The target is a cytidyltransferase-like domain-containing protein from a Legionellales bacterium, possibly just one domain of it. The site is a strand with a neighbouring helix and loops, and the binder is a 75-residue minibinder.

Target sequence: MTKKIHSIENLKKIIEKHKANKKKIVLCHGVFDLLHIGHIRHFNEAKNLGDILIVTVTPDQYVNKGPNRPVFPLATRMESLAALKAIDYVAGNNLNSATKLIKTLKPNIYCKGKDYKNYDKDFTGEIKKEALAVKSIGGRILHTKTELFSSSKIINETNLNLSNEQKTL

Starting binder: SRKKEEFKKIIKEGIEEAKKKGYESVNFKVELKDVKTFVDALFSVLEPNEEDLLAYLEDGNQIFELDPEKNKLKQ

The two are predicted to dock like this:
């Protein structure tokens, strides 16, 4: 478990080796204080999108959201994440920027949660900056959520073998 | 792979159909064993953009949802 925890510098080297072996790297980034089932489901979904799941964590000094935040120090938060089966590597983000982090690690997929309570919800400015950073390194963004949009129209045929129990195909 | 090529066709046809019919979104339902291959296919046919895909689980299947007007096909 502690062998999953690395510096950003070491992670960059690890990622380069995995990418040379054509592995798909998924990056999740956040504070990840007080883990709950929503976080666990998010990480399981993120892992399914690729081969290697990396989770980076905001250091205490950069969590400027309230007097009692974070509840757990960085080392504790990273240890808890490292215990999760879906997560392959964990690091503290000493770069104090998700944009710099993305440009340094160069993930194939940057994966963010949506509709998690207590998640950072500032999508208008921050998401655009992160999206531009991901685009600049040839990566892609995916967002996870827990429910369908009610206004969606469904293309009913995706493949005969994708789900033999679903008629929306 | 053959499966990847099949997924590319489904994605292109699904997006084109949704645009033709004026749908606000298109959903692709994918079995978990096929998710990695589907993601590869999806990113191979879509131009990168700022408004990326929604991904979520429903009844043990992976759903990918996108706006067909904001997610342009390559070429």
């Amino acid at each position: 478990m502690t062998k999953k925890i690395h510096s950003i510098e070491n992670l960059k080297k690890i990622i380069e080796k995995h990418k040379a072996n054509k592995k798909k790297i998924v990056l999740c980034h956040g504070v990840f204080d007080l883990l709950h089932i929503g976080h666990i489901r998010h990480f399981n979904e993120a892992k399914n999108l690729g081969d290697i799941l990396i989770v980076t964590v905001t250091p205490d000094q950069y969590v400027n959201k309230g007097p009692n935040r974070p509840v757990f120090p960085l080392a504790t938060r990273m240890e808890s994440l490292a215990a999760l089966k879906a997560i392959d590597y964990v690091a503290g983000n000493n770069l104090n920027s998700a944009t710099k982090l993305i440009k340094t690690l160069k993930p194939n997929i940057y994966c963010k949660g949506k509709d998690y309570k207590n998640y950072d919800k500032d999508f208008t400015g921050e998401i655009k900056k992160e999206a531009l950073a991901v685009k600049s390194i040839g990566g892609r963004i995916l967002h996870t959520k827990t429910e369908l949009f009610s206004s969606s129209k469904i293309i009913n045929e995706t493949n005969l073998n994708l789900s033999n129990e679903q008629k929306t195909l | 792979s053959r499966k990847k090529e099949e997924f590319k066709k489904i994605i292109k046809e699904g997006i084109e159909e949704a645009k033709k019919k004026g749908y606000e979104s298109v959903n692709f339902k994918v079995e978990l064993k096929d998710v990695k291959t589907f993601v590869d296919a999806l990113f191979s046919v879509l131009e990168p953009n700022e408004e990326d895909l929604l991904a979520y689980l429903e009844d043990g299947n992976q759903i990918f949802e996108l706006d067909p007007e904001k997610n342009k096909l390559k070429q």

All structures and binding effects here are computed, not measured, and may be mistaken.

At the start, the binder's second strand forms backbone hydrogen bonds with target His143 and Lys145. Binder Phe43 and Phe64 lie against target Leu142, and binder Lys36 forms a salt bridge with target Asp51. Every edit is to the binder. Each mutant is built on and compared with the best design so far, and its edits are dropped unless it is expected to bind more strongly.

What does Leu46→Ile do? This loop leucine hydrogen-bonds through its backbone to target Arg140.

Prediction: The mutant is expected to be a weaker binder, and it has no dependable position on the target. Isoleucine branches closer to the backbone, which may disturb this version of the loop.

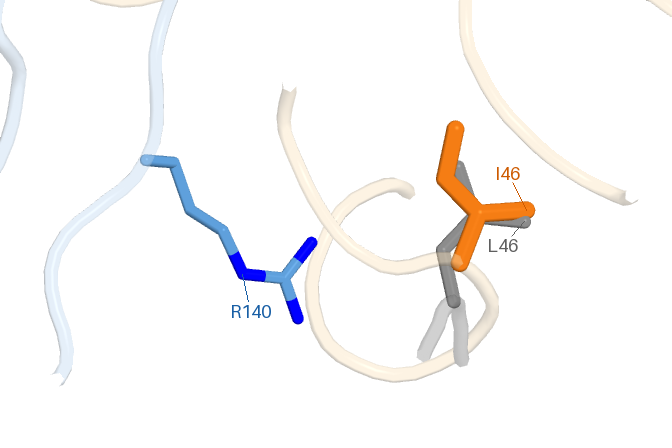
Binder Leu46→Ile beside target Arg140, with the old side chain gray, the new one orange and the target blue. Only one of the repeated predictions is pictured each time, with dashes for its possible hydrogen bonds; some don't hold up in repeat predictions, and the text doesn't count them.

What follows from Val35→Leu, Glu47→Asp and Ala55→Tyr together? Helical Val35 grazes target Asn48 and Leu49, and Glu47 grazes target Arg140. Ala55 pairs its backbone with target His143 and Lys145.

Prediction: A much weaker binder is expected, with no reliable docking. A large aromatic ring might disturb the strand pairing, but no single edit can be blamed.

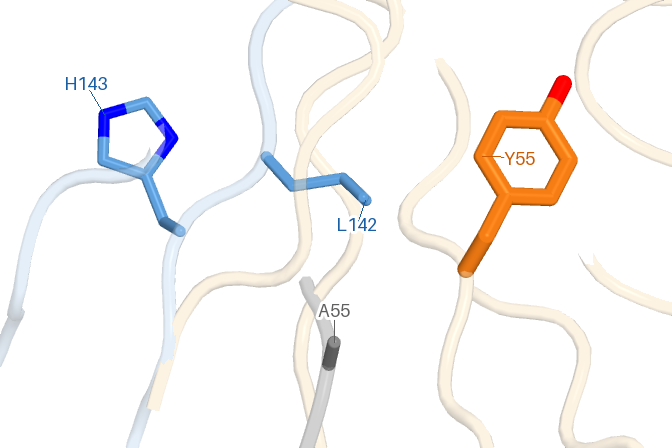
Binder Ala55→Tyr near target Leu142 and His143.

How does Asp52→Pro fare? The aspartate sits in the loop just before the pairing strand and makes no lasting contact with the target.

Prediction: This mutant is expected to bind far more weakly, and its placement is uncertain. Lost contacts cannot explain that. Proline restricts the backbone, perhaps in a way that does not suit its present neighbours.

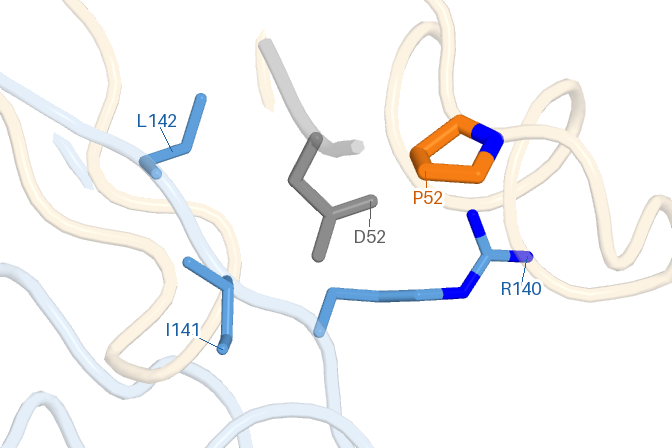
Binder Asp52→Pro near target Arg140, Ile141 and Leu142.

What happens with Phe43→Glu? From the second helix, the ring rests on target Ile109, Arg140 and Leu142, while the backbone hydrogen-bonds to Arg140.

Prediction: Expect a much weaker binder with no settled binding mode. Glutamate could in principle pair with the arginine, but it probably cannot replace a broad nonpolar face over isoleucine and leucine.

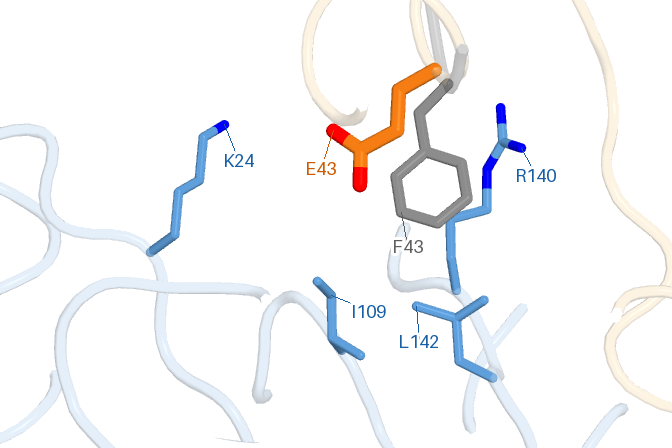
Binder Phe43→Glu with target Lys24, Ile109, Arg140 and Leu142.

What about Glu31→Asp, Pro48→Lys, Asp52→Leu and Tyr56→Ser? Glu31, in the first strand, brushes target Ser163 and Asn164. Loop residue Pro48 leans on target Lys135 and Arg140, Asp52 has no regular partner, and Tyr56, in the pairing strand, lies against target Lys145.

Prediction: The combination is expected to be a far weaker binder, and no trustworthy complex emerges. A lysine beside two positive target residues may be repelled, though the other edits could matter as much.

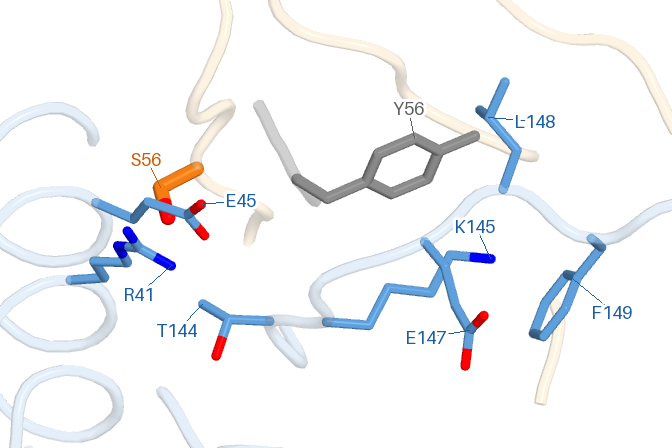
Binder Tyr56→Ser with target residues including Glu45, Thr144 and Lys145.

How do Ile10→Leu, Ala55→Gly, Tyr56→Asp and Glu65→Lys combine? Ile10, in the first helix, has no persistent target contact. Ala55 pairs with the target strand, Tyr56 touches target Lys145, and Glu65, in the third strand, forms a salt bridge with that lysine.

Prediction: Binding is expected to be much weaker, and the docking is unresolved. Glycine may loosen the strand, and the charge reversal removes the acid from a salt bridge, but these effects are not separated.

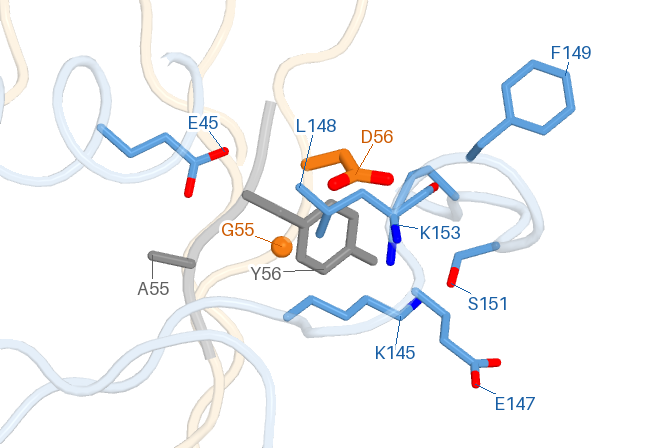
Binder Tyr56→Asp and Ala55→Gly with target residues including Glu45 and Lys145.

What comes of Glu50→Ser, Leu53→Asn, Tyr56→Glu and Glu58→Ala? Loop residue Glu50 skims target Ala131 and Leu132. In the strand, Leu53 touches target Leu142 and pairs with His143, Tyr56 meets target Lys145, and Glu58 has no consistent partner.

Prediction: These edits are expected to give a far weaker binder, without a clear position on the target. Polar asparagine in place of a leucine-to-leucine contact is one plausible cause.

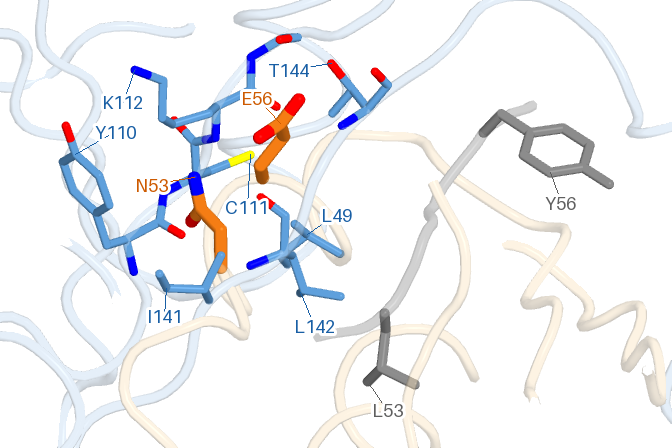
Binder Tyr56→Glu and Leu53→Asn with target residues including Leu49, Ile141 and Leu142.

What is the effect of Asp40→Asn, Glu50→Val, Asp52→Asn and Ile63→Ala? Helical Asp40 just reaches target Lys24, and Glu50 skims target Ala131 and Leu132. Neither Asp52 nor third-strand Ile63 keeps contact with the target.

Prediction: The mutant is expected to be a much weaker binder and cannot be placed reliably. Such faint contacts do not explain this. Losing three negative charges near a basic surface, or shrinking a residue that may support the fold, could contribute.

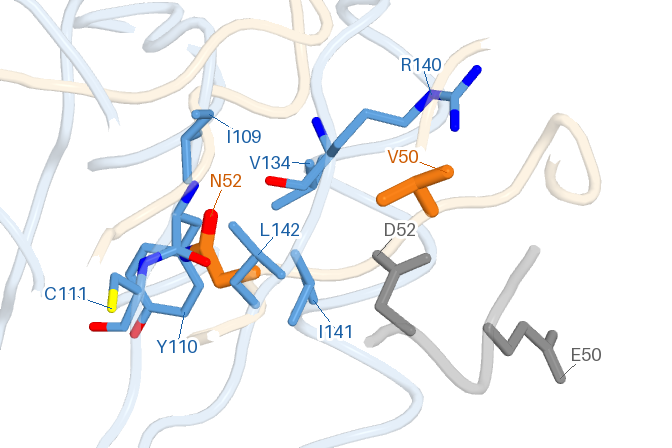
Binder Glu50→Val and Asp52→Asn near target residues including Val134, Arg140 and Ile141.

Where does Phe43→Met lead? This is again the ring covering target Ile109, Arg140 and Leu142.

Prediction: Far weaker binding is expected, with the arrangement of the complex in doubt. Methionine is nonpolar, yet it fares poorly as glutamate does, suggesting that the ring's flat, rigid shape matters.

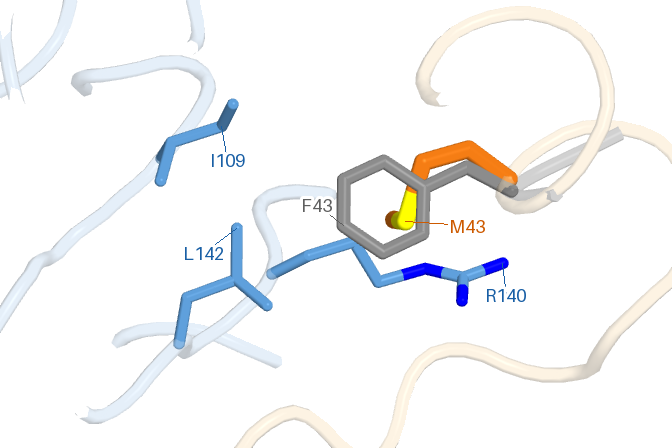
Binder Phe43→Met with target Ile109, Arg140 and Leu142.

What does Gln62→Met change? The glutamine, in the third strand, has no lasting hold on the target.

Prediction: This mutant is expected to be a stronger binder and becomes the best design so far. Met62 lies against Glu45 and Asn48 of the target helix, the binder repositions, and its Val35 now rests on target Leu49. A flexible nonpolar side chain probably suits the carbon portions of those polar residues.

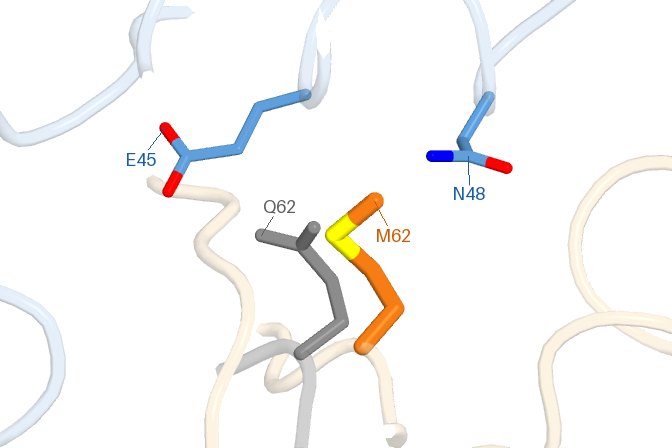
Binder Gln62→Met with target Glu45 and Asn48.

With Met62 in place, what do Tyr23→Ile, Ser25→Trp and Phe38→Thr do? In a loop, Tyr23 touches target Ile154 and Asn156, and Ser25 hydrogen-bonds to the backbone of Ile154. Helical Phe38 has no regular target partner.

Prediction: A far weaker binder is expected, with no convincing docking. Tryptophan may be too bulky to replace the serine, or losing Phe38 may undermine the binder's core.

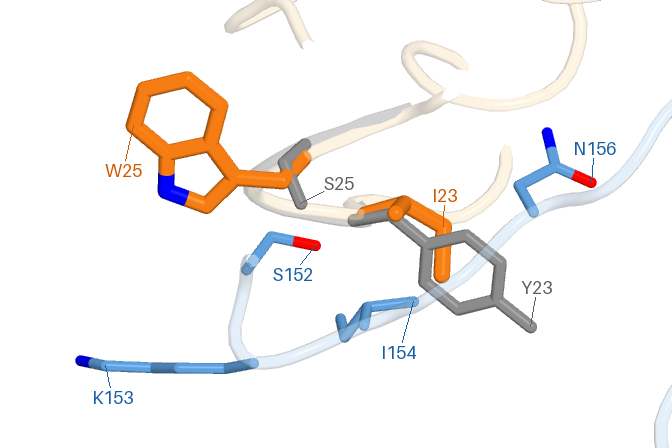
Binder Ser25→Trp and Tyr23→Ile near target Ser152, Lys153, Ile154 and Asn156.

How does Leu46→Ile behave alongside Met62? The leucine's backbone still hydrogen-bonds to target Arg140.

Prediction: The mutant is expected to bind more weakly than the best design so far. The binder moves and its Tyr23 reaches target Ser163, but both Ile46 and Glu47 lose their backbone bonds to Arg140. With the rest of the loop unchanged, isoleucine seems to unsettle that grip.

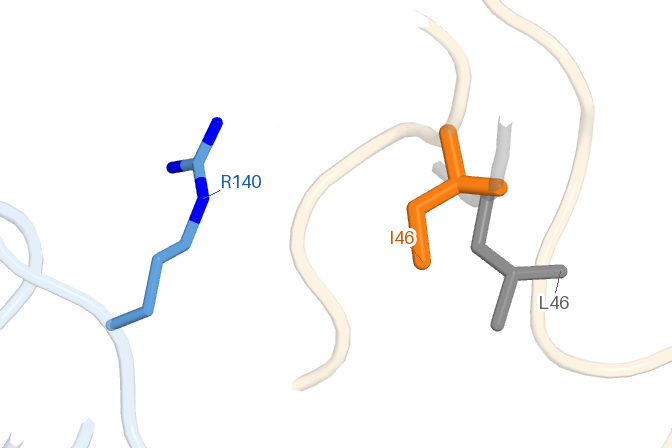
Binder Leu46→Ile, in the Met62 design, beside target Arg140.

What results from Tyr23→Arg, Leu46→Ile, Glu50→Ala and Asp52→Pro? Tyr23 touches target Ile154 and Asn156, and Leu46 bonds to target Arg140. Glu50 brushes target Ala131 and His143, and Asp52 now has a salt bridge with target Lys114.

Prediction: Together they are expected to make a stronger binder, and all four are carried forward. In an altered placement, Ile46 keeps the Arg140 bond, Ala50 meets target Lys128, and Pro52 trades the salt bridge for contact with target Tyr119. Arg23 has no stable partner. Proline often sits well against aromatic rings, but no edit can take sole credit. Ile46 and Pro52 each scored as setbacks alone, so their effects appear to depend on the surrounding sequence.

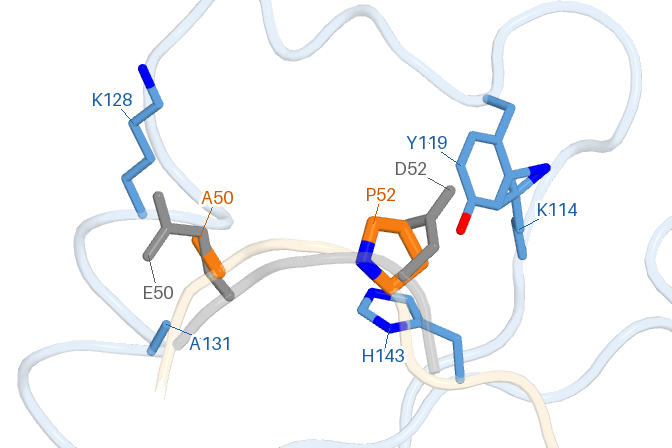
Binder Glu50→Ala and Asp52→Pro with target Lys114, Tyr119, Lys128, Ala131 and His143.

What do Val35→Asp, Ile46→Leu and Tyr56→Trp bring? Val35 rests on target Leu49, Ile46 bonds to target Arg140, and Tyr56 lies against target Lys145.

Prediction: This mutant is expected to be much weaker as a binder, and its position is unclear. A charge next to Leu49 may be costly, although the larger ring or the restored leucine could also be responsible.

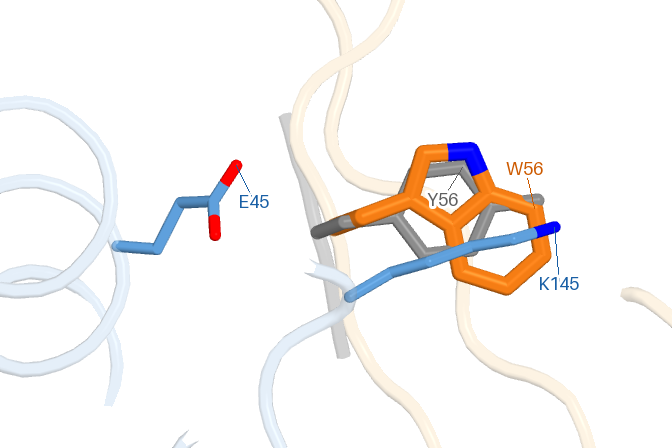
Binder Tyr56→Trp with target Glu45 and Lys145.

How about Phe43→Leu, Glu47→Tyr, Pro52→Gln and Tyr56→His? Phe43 covers target Ile109, Arg140 and Leu142, and Glu47 grazes Arg140. Pro52 meets target Tyr119, and Tyr56 meets target Lys145.

Prediction: Expect a far weaker binder, with no well-defined complex. That fits a need for the ring at position 43, though three other edits cloud the comparison.

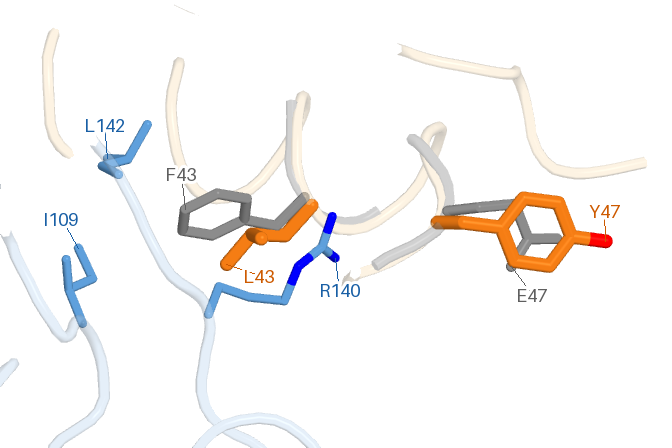
Binder Phe43→Leu and Glu47→Tyr with target Ile109, Arg140 and Leu142.

What happens with Val35→Ser, Ala55→Ile and Tyr56→Glu? Val35 rests on target Leu49, Ala55 pairs its backbone with target His143, and Tyr56 lies against target Lys145.

Prediction: The mutant is expected to be a stronger binder, and all three edits stay. Ser35 hydrogen-bonds to the backbone of target Asn48, Ile55 lies against Lys145, and Glu56 only brushes target Glu45. As the binder resettles, its Leu32 reaches target Asn48 and its Glu51 reaches target Ile141. Binder Ile46 loses its backbone bond to Arg140, while Pro48 gains one but stops leaning on target Lys135 and Arg140. Isoleucine favors strands and may take over the tyrosine's role, though the three edits are not tested separately.

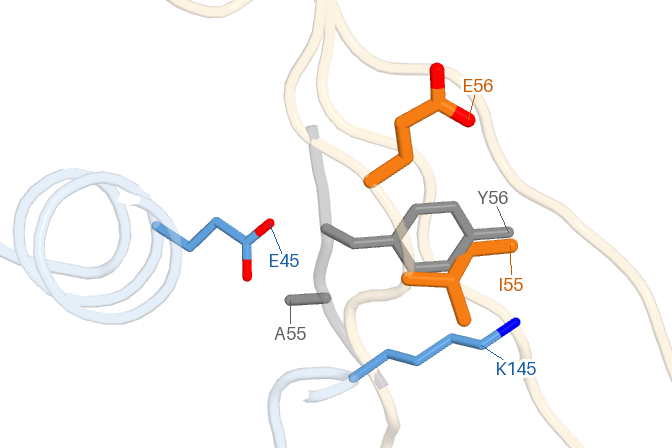
Binder Ala55→Ile and Tyr56→Glu with target Glu45 and Lys145.

This last mutant is the best overall. It is expected to be a far stronger binder than the start, and its modelled interface is well defined. It carries Tyr23→Arg, Val35→Ser, Leu46→Ile, Glu50→Ala, Asp52→Pro, Ala55→Ile, Tyr56→Glu and Gln62→Met.

Final binder: SRKKEEFKKIIKEGIEEAKKKGRESVNFKVELKDSKTFVDALFSVIEPNAEPLLIELEDGNMIFELDPEKNKLKQ

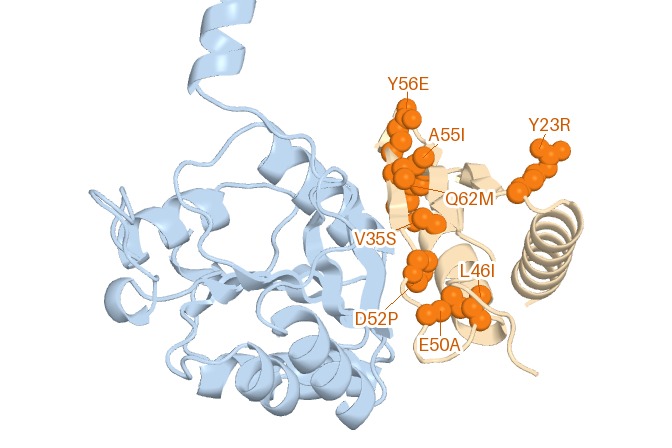
The final complex, with the target pale blue, the binder pale orange and the side chains that differ from the start as orange spheres.

The predictions favor a binder that pairs its backbone with target His143 and Lys145, finally through Pro52 and Leu54, with nonpolar Leu53 and Ile55 alongside. They favor phenylalanine at binder position 43 over target Ile109, Arg140 and Leu142, supported by Phe64 against target Leu49 and Leu142. The binder loop offers Arg140 backbone hydrogen bonds from Glu47 and Pro48.

Along the target helix, the predictions favor nonpolar side chains against Glu45 and Asn48, especially Met62, the only edit expected to strengthen binding by itself. Binder Ser35 adds a hydrogen bond there, and Lys36 keeps its salt bridge with target Asp51. The predictions argue against replacing Phe43 or introducing Ile46 or Pro52 alone. Less certainly, since these edits come only in groups, they argue against a charge at binder position 35, lysine at 48, a polar residue at 53, and glycine or tyrosine at 55.